# A minibinder against a HicB-like antitoxin domain

The starting design, an 84-residue helical minibinder, rests mainly on helices 1 and 4. Helix 1 covers a hydrophobic patch on the target, while helix 4 crosses a sheet and an acidic helix. The target is a Chlamydomonas protein containing a HicB-like antitoxin domain. All structures and binding effects here, however plausible, are computed rather than measured.

Target sequence: MKVSFVGVHFVFGPEWNEIWVPDVGGACVMASSIDEAMADITSQLEACLEDYTDTGRDIPPASDEAKAMVKAADMLKDFQVEMPGAYPQPTAQHVVVVTCELMDGRDSANVPSSYVPSGPDKGKHQPIYAK

Starting binder: MREVIRFLLEFQLDSDYPEDFVDRVEDMVVEVVSSGKSPDEAIEKAIERFEEIAREYFDEGRARRLAKRMKSALKHIVFIALFA

The two are predicted to dock like this:
């Protein structure tokens, strides 16, 4: 199954590119070039969506370009507040489209929200992760 | 800077992971960043140690998927921790 999200490309410096997909938690990468960042965010988005399934969360709806830009800007502001001096002001901010493929297991696991594999109690038996 | 590492870990993990799992990963990243390794060496070590920790909390398949997702995240976290 193919899914697409709007990403926001920030340029913080000559070799400091980040792409954030604000709708999907953890879908954020840093790379020295935009080409590398686009490749990395595609793989990262796929992995993050797998984590949604692993944790029993529905795949989030994709924002349009305007909403994604606002979300990403708000997230950057929060980062700058929490980590003063860590992030310069970006010199550019662009929208991109990030498309990835969800695996067959994801399609097979598309069941009612009450059907969540008992992740932490499955075979690993680490009860400290029982929710 | 421990507080920066914690903030970025929680952002990148983006779900209700066990608090002691997150504590152990935070401690590991602090140790690796403070070890005097080069940035590339620190990133490689953090990725390795993350998967080891994750295998203590999750089954093999889930731990491997989480470690795959966190490779880029750990690169990002170590970079910011060393230069922030």
């Amino acid at each position: 199954m193919k899914v697409s999200f709007v990403g926001v490309h920030f340029v913080f410096g000559p070799e400091w590119n980040e792409i954030w997909v604000p709708d999907v938690g953890g879908a954020c990468v840093m790379a020295s070039s935009i080409d590398e960042a686009m490749a990395d965010i595609t793989s990262q988005l796929e992995a993050c969506l797998e984590d949604y399934t692993d944790t029993g969360r529905d795949i989030p709806p994709a924002s349009d370009e305007a909403k994604a830009m606002v979300k990403a800007a708000d997230m950057l502001k929060d980062f700058q507040v929490e980590m003063p001096g860590a992030y310069p002001q970006p010199t550019a901010q662009h929208v991109v489209v990030v498309t990835c493929e969800l695996m067959d297991g994801r399609d097979s696991a598309n069941v009612p929200s009450s059907y969540v594999p008992s992740g932490p109690d499955k075979g690993k038996h680490q009860p400290i992760y029982a929710k | 800077m421990r507080e920066v590492i914690r903030f970025l870990l929680e952002f990148q993990l983006d779900s209700d992971y066990p608090e002691d799992f997150v504590d152990r990963v935070e401690d590991m990243v602090v140790e690796v960043v403070s070890s005097g390794k080069s940035p590339d060496e620190a990133i490689e070590k953090a990725i390795e140690r993350f998967e080891e920790i994750a295998r203590e909390y999750f089954d093999e398949g889930r731990a491997r998927r989480l470690a795959k997702r966190m490779k880029s995240a750990l690169k990002h976290i170590v970079f910011i921790a060393l230069f922030a």

Substitutions are always in the binder, and each mutant is built on and compared with the best design so far.

## The C-terminus and loops

Does Ala84Asn damage the interface?

No, predicted binding holds. The terminal alanine lies against target Ala86, whereas asparagine finds no lasting partner, suggesting that this contact matters little. The starting design stays.

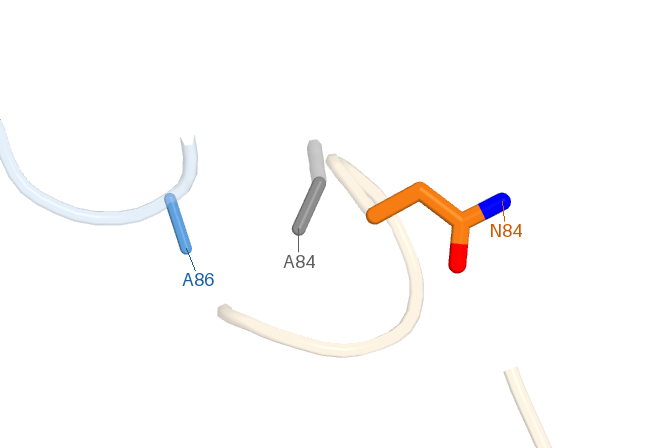
Ala84Asn near target Ala86, with the old side chain gray, the new one orange and target residues blue. The close-ups each come from a single predicted structure, whose polar contacts are dashed; the discussion ignores those that don't recur across predictions.

Would Asp59Asn be expected to raise or lower binding?

Neither; it likely stays about the same. This loop position makes no stable target contact with or without its charge, and alanine-free or not, the starting design remains the reference.

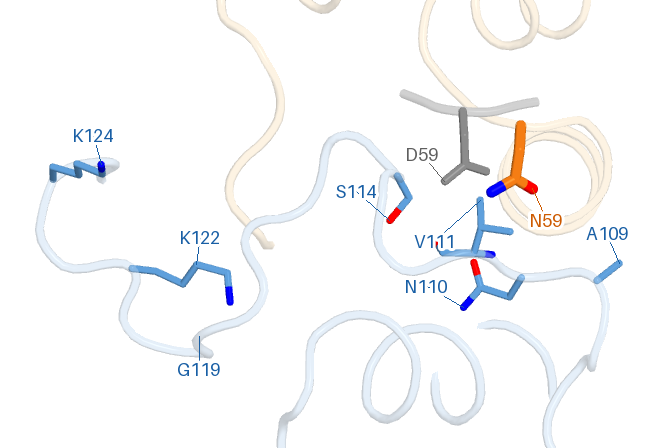
Asp59Asn, with target residues including Asn110, Lys122 and Lys124.

Do Asp16Leu, Pro18Val and Arg55Tyr together strengthen, weaken or preserve binding?

They preserve it, by this prediction. Loop positions 16 and 18 only brush the target's tail beforehand; afterward Leu16 grazes target Asp51 and Val18 has no firm contact. Position 55, in helix 3, engages in neither form. As the binder shifts, its Gln12 gains a hydrogen bond to the target's Cys28 backbone, while its Asp14 loses target Gly25 and Arg57. The substitutions are not kept.

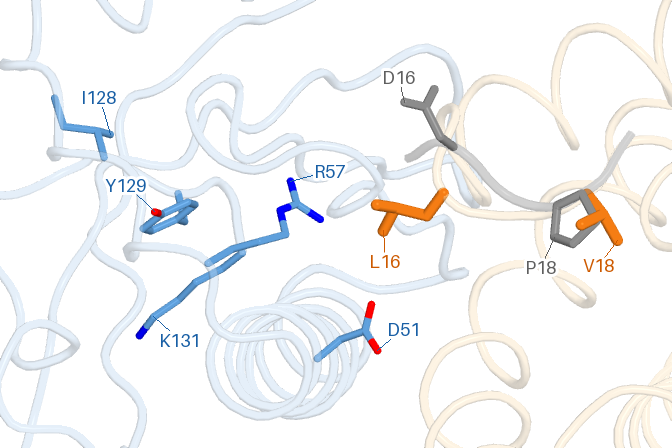
Asp16Leu and Pro18Val, with target Asp51, Ile128, Tyr129 and Lys131.

## Helices 1 and 4 and the loop beside them

Is the combination of Gln12Ser, Asp16Asn and Arg69Trp favourable or unfavourable?

Neither; it looks neutral in the prediction. Positions 12 and 16 remain marginal. In helix 4, tryptophan gives up arginine's salt bridge to target Asp51 but still lies against Gln44, Cys48 and Asp51. A new salt bridge from binder Lys68 to target Glu46 may compensate. The starting design stays.

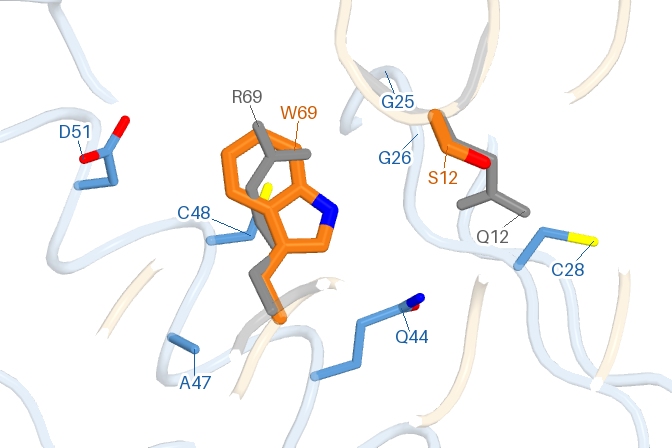
Arg69Trp and Gln12Ser, with target Gly26, Gln44, Cys48 and Asp51.

Would Ser72Leu be worth keeping?

Yes, predicted binding improves greatly. This helix 4 serine hardly reaches target Cys28, Val29 and Gln44, whereas leucine packs against Asp40 and Gln44, probably filling an empty space. Binder Lys68 also gains a salt bridge to target Glu50. This mutant becomes the best design so far.

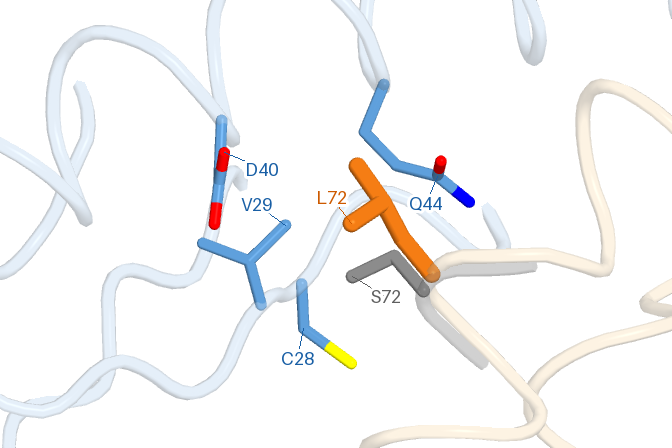
Ser72Leu, with target Cys28, Val29, Asp40 and Gln44.

Do Val4Ile, Leu8Gln and Arg65Tyr damage the interface?

Yes, binding is predicted to suffer badly. In helix 1, Ile4 keeps valine's contact with target Met83, but polar Gln8 loses leucine's packing on target Phe79 and hydrogen-bonds to Tyr87. In helix 4, Tyr65 trades a salt bridge with target Asp54 for a hydrogen bond to Asp51. Either loss could be responsible, and the mutant is dropped.

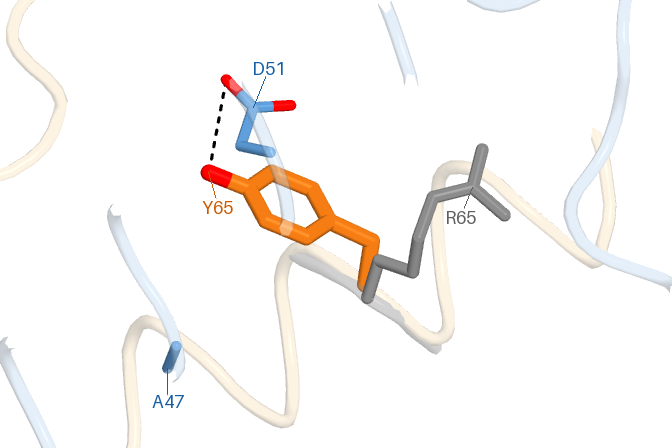
Arg65Tyr with target Ala47 and Asp51, the old binder laid onto the new pose.

Would Tyr17Lys, Lys75Trp and Phe79Ile be expected to raise or lower binding?

Lower it, most likely by a lot. Beforehand, the binder's loop residue Tyr17 hydrogen-bonds to target Asp51, its Lys75 pairs with Glu36 and Asp40, and its Phe79 covers Trp16 and Met30. The mutant has no reliable modelled placement, so its contacts are unknown, and it is set aside.

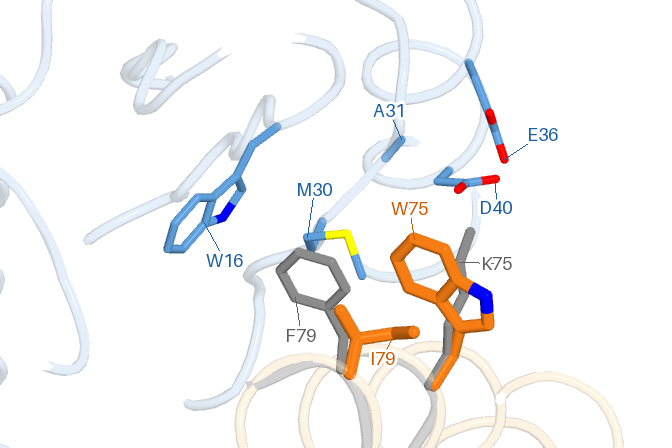
Lys75Trp and Phe79Ile laid onto the earlier pose, with target Trp16, Met30, Glu36 and Asp40.

Do Phe11Glu, Ser15Gly and Ile80Thr strengthen, weaken or preserve binding?

They weaken it sharply, by this prediction. Binder Phe11 sits against target Cys28, Met75 and Phe79, binder Ile80 meets Trp16 and Tyr87, and binder Ser15 is peripheral. Charged or polar replacements plausibly suit these hydrophobic surfaces poorly, but no dependable pose emerges to show it. None is kept.

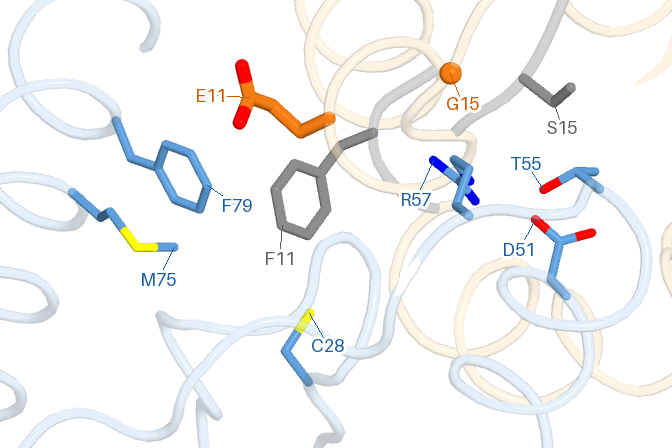
Phe11Glu and Ser15Gly, with target Cys28, Asp51, Met75 and Phe79.

Are Arg65Tyr, Ala73Ser and Lys75Asn together favourable or unfavourable?

Strongly unfavourable, as modelled. All lie in helix 4. Ser73 hydrogen-bonds to target Gln44, which alanine only grazes, but Tyr65 has no lasting contact and Asn75 merely skims target Met30. Losing the salt bridges to target Asp54, Glu36 and Asp40 probably outweighs the gain. The Ser72Leu design stays.

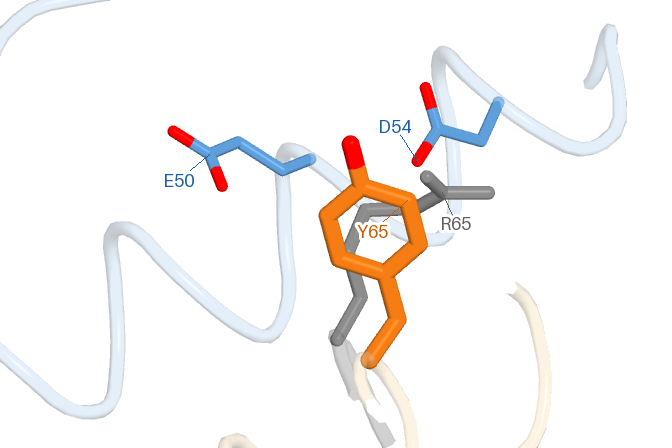
Arg65Tyr, with target Glu50 and Asp54.

Would Asp14Glu, Arg65Tyr and Ala73Met be worth keeping?

No, predicted binding declines steeply. In the loop, Glu14 hydrogen-bonds to the target's Gly25 backbone but lacks aspartate's salt bridge to Arg57. Met73 finds no partner, and Tyr65 again leaves target Asp54, hydrogen-bonding to the backbone of Ala47 and Asp51. Suspicion falls on the recurring Arg65Tyr, though it is not tested alone.

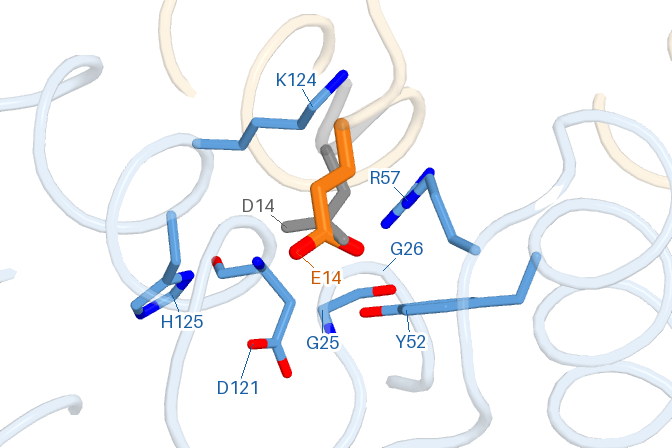
Asp14Glu, with target residues including Gly25, Gly26 and Arg57.

## Helix 4 along the acidic helix

Does Leu72Phe damage the interface?

Yes, predicted binding suffers. The ring keeps leucine's contacts with target Asp40 and Gln44 and adds Val29 and Ser43, but the binder shifts. The added contacts do not explain the decline; perhaps the ring is too bulky. Leucine stays.

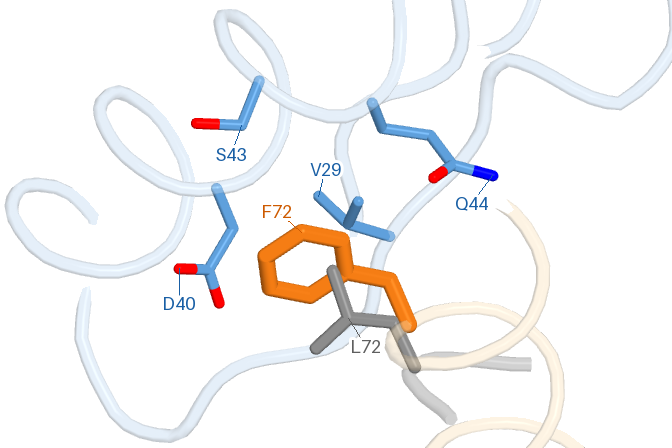
Leu72Phe, with target Val29, Asp40, Ser43 and Gln44.

Would Leu66Arg be expected to raise or lower binding?

Lower it, most likely. Arginine forms a salt bridge with target Asp51, which leucine scarcely reaches, but binder Tyr17 and Arg62 lose their bonds to that aspartate. The new charge seems to compete for an occupied partner, and it is not kept.

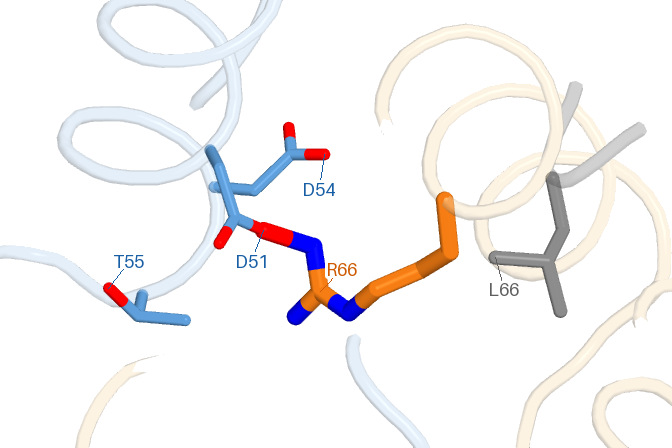
Leu66Arg, with target Asp51, Asp54 and Thr55.

Do Arg65Glu, Leu72Met and Phe79Tyr strengthen, weaken or preserve binding?

They weaken it greatly, by this prediction. Glu65 puts a negative charge beside target Asp54, where a salt bridge stood. Met72 exchanges target Gln44 for Val29, and Tyr79 keeps target Met30 but loses Trp16. Repulsion is a plausible cause, though inseparable from the packing changes. The mutant is dropped.

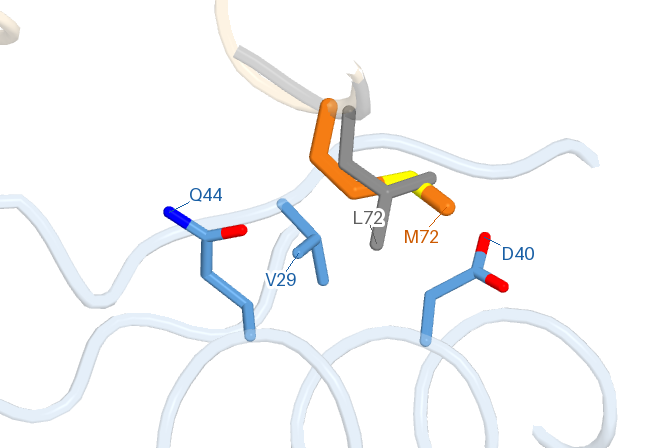
Leu72Met, with target Val29, Asp40 and Gln44.

Is Lys68Tyr favourable or unfavourable?

Neither; predicted binding barely moves. Tyrosine replaces the salt bridge to target Glu50 with packing on Ala47, apparently an even trade. Lysine is retained.

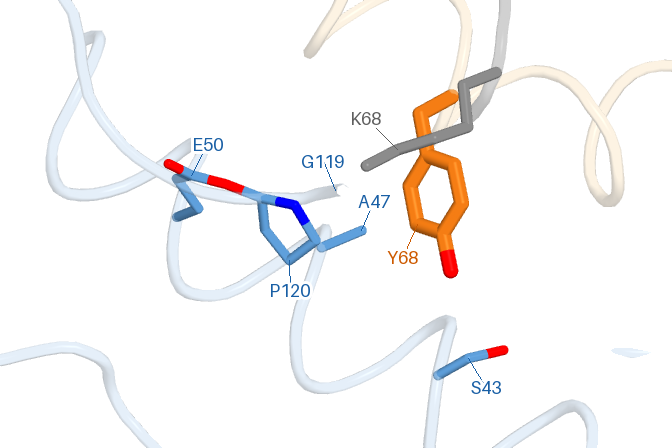
Lys68Tyr, with target Ser43, Ala47 and Glu50.

## Helix 1 and the following loop

Would Phe7Val, Gln12Tyr and Asp14Gln be worth keeping?

Yes, predicted binding improves. Val7 retains phenylalanine's contacts with target Phe79, Glu82 and Met83. Tyr12 packs against target Gly26 and Cys28, which glutamine only brushes, and hydrogen-bonds to the Cys28 backbone. Gln14 stays on target Gly25 but loses Arg57. The tyrosine's packing may explain the gain, though no substitution is isolated. All three enter the best design so far.

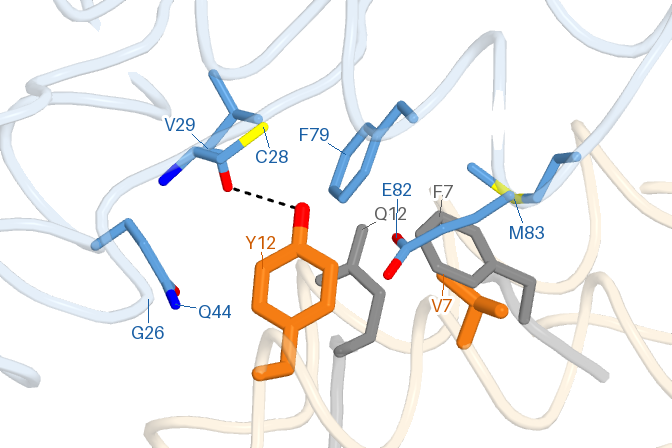
Phe7Val and Gln12Tyr, with target Gly26, Cys28, Phe79, Glu82 and Met83.

Does Ser15Glu damage the interface?

No, predicted binding holds. Serine has no stable contact here, while glutamate touches target Tyr129 but approaches the like-charged Asp51, effects that may cancel. Serine stays.

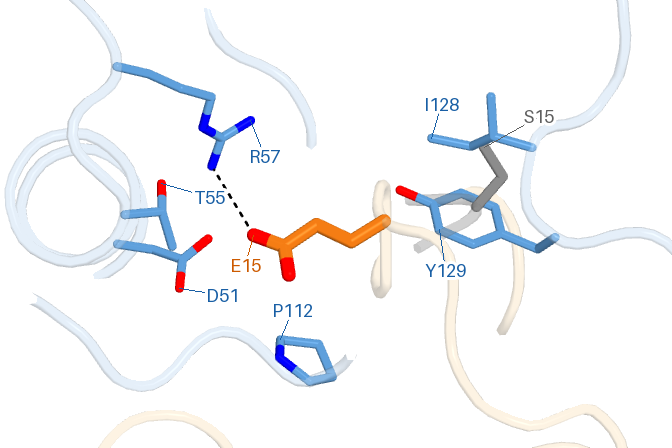
Ser15Glu with target Asp51 and Tyr129, the old binder laid onto the new pose.

## What this target wants

The best design overall carries Phe7Val, Gln12Tyr, Asp14Gln and Ser72Leu. Its interface is confidently modelled, and its predicted binding is far better than the starting design's.

Final binder: MREVIRVLLEFYLQSDYPEDFVDRVEDMVVEVVSSGKSPDEAIEKAIERFEEIAREYFDEGRARRLAKRMKLALKHIVFIALFA

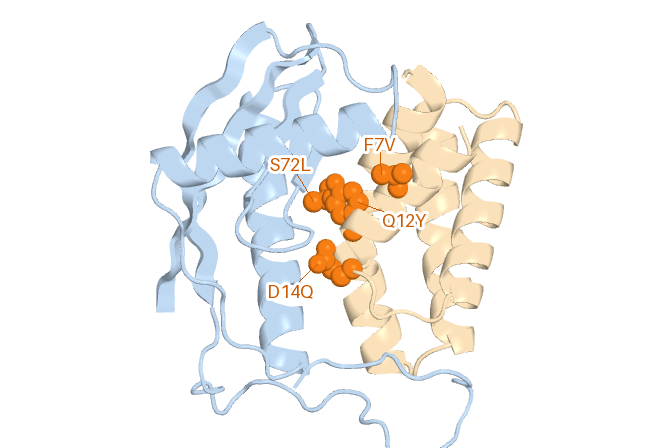
The final complex, with the target pale blue, the binder pale orange and side chains differing from the start as orange spheres.

The predictions favor hydrophobic side chains at binder positions 4, 7, 8 and 11, over the target's Met75, Phe79 and Met83, with tyrosine at 12 beside Gly26 and Cys28. Binder Phe79 and Ile80 cover the target's Trp16, Met30 and Tyr87, while binder His76 hydrogen-bonds to Glu18 and Tyr87. The clearest single preference is at binder position 72, where leucine outperforms both small serine and bulky phenylalanine.

Positive charges appear favored at binder position 65, facing target Asp54, and at 75, facing Glu36 and Asp40, although that evidence comes from combined substitutions. Positions 68 and 69 can accept aromatic packing in place of salt bridges. The predictions argue against polar residues on the hydrophobic patches, an acid facing target Asp54, and an extra arginine crowding target Asp51.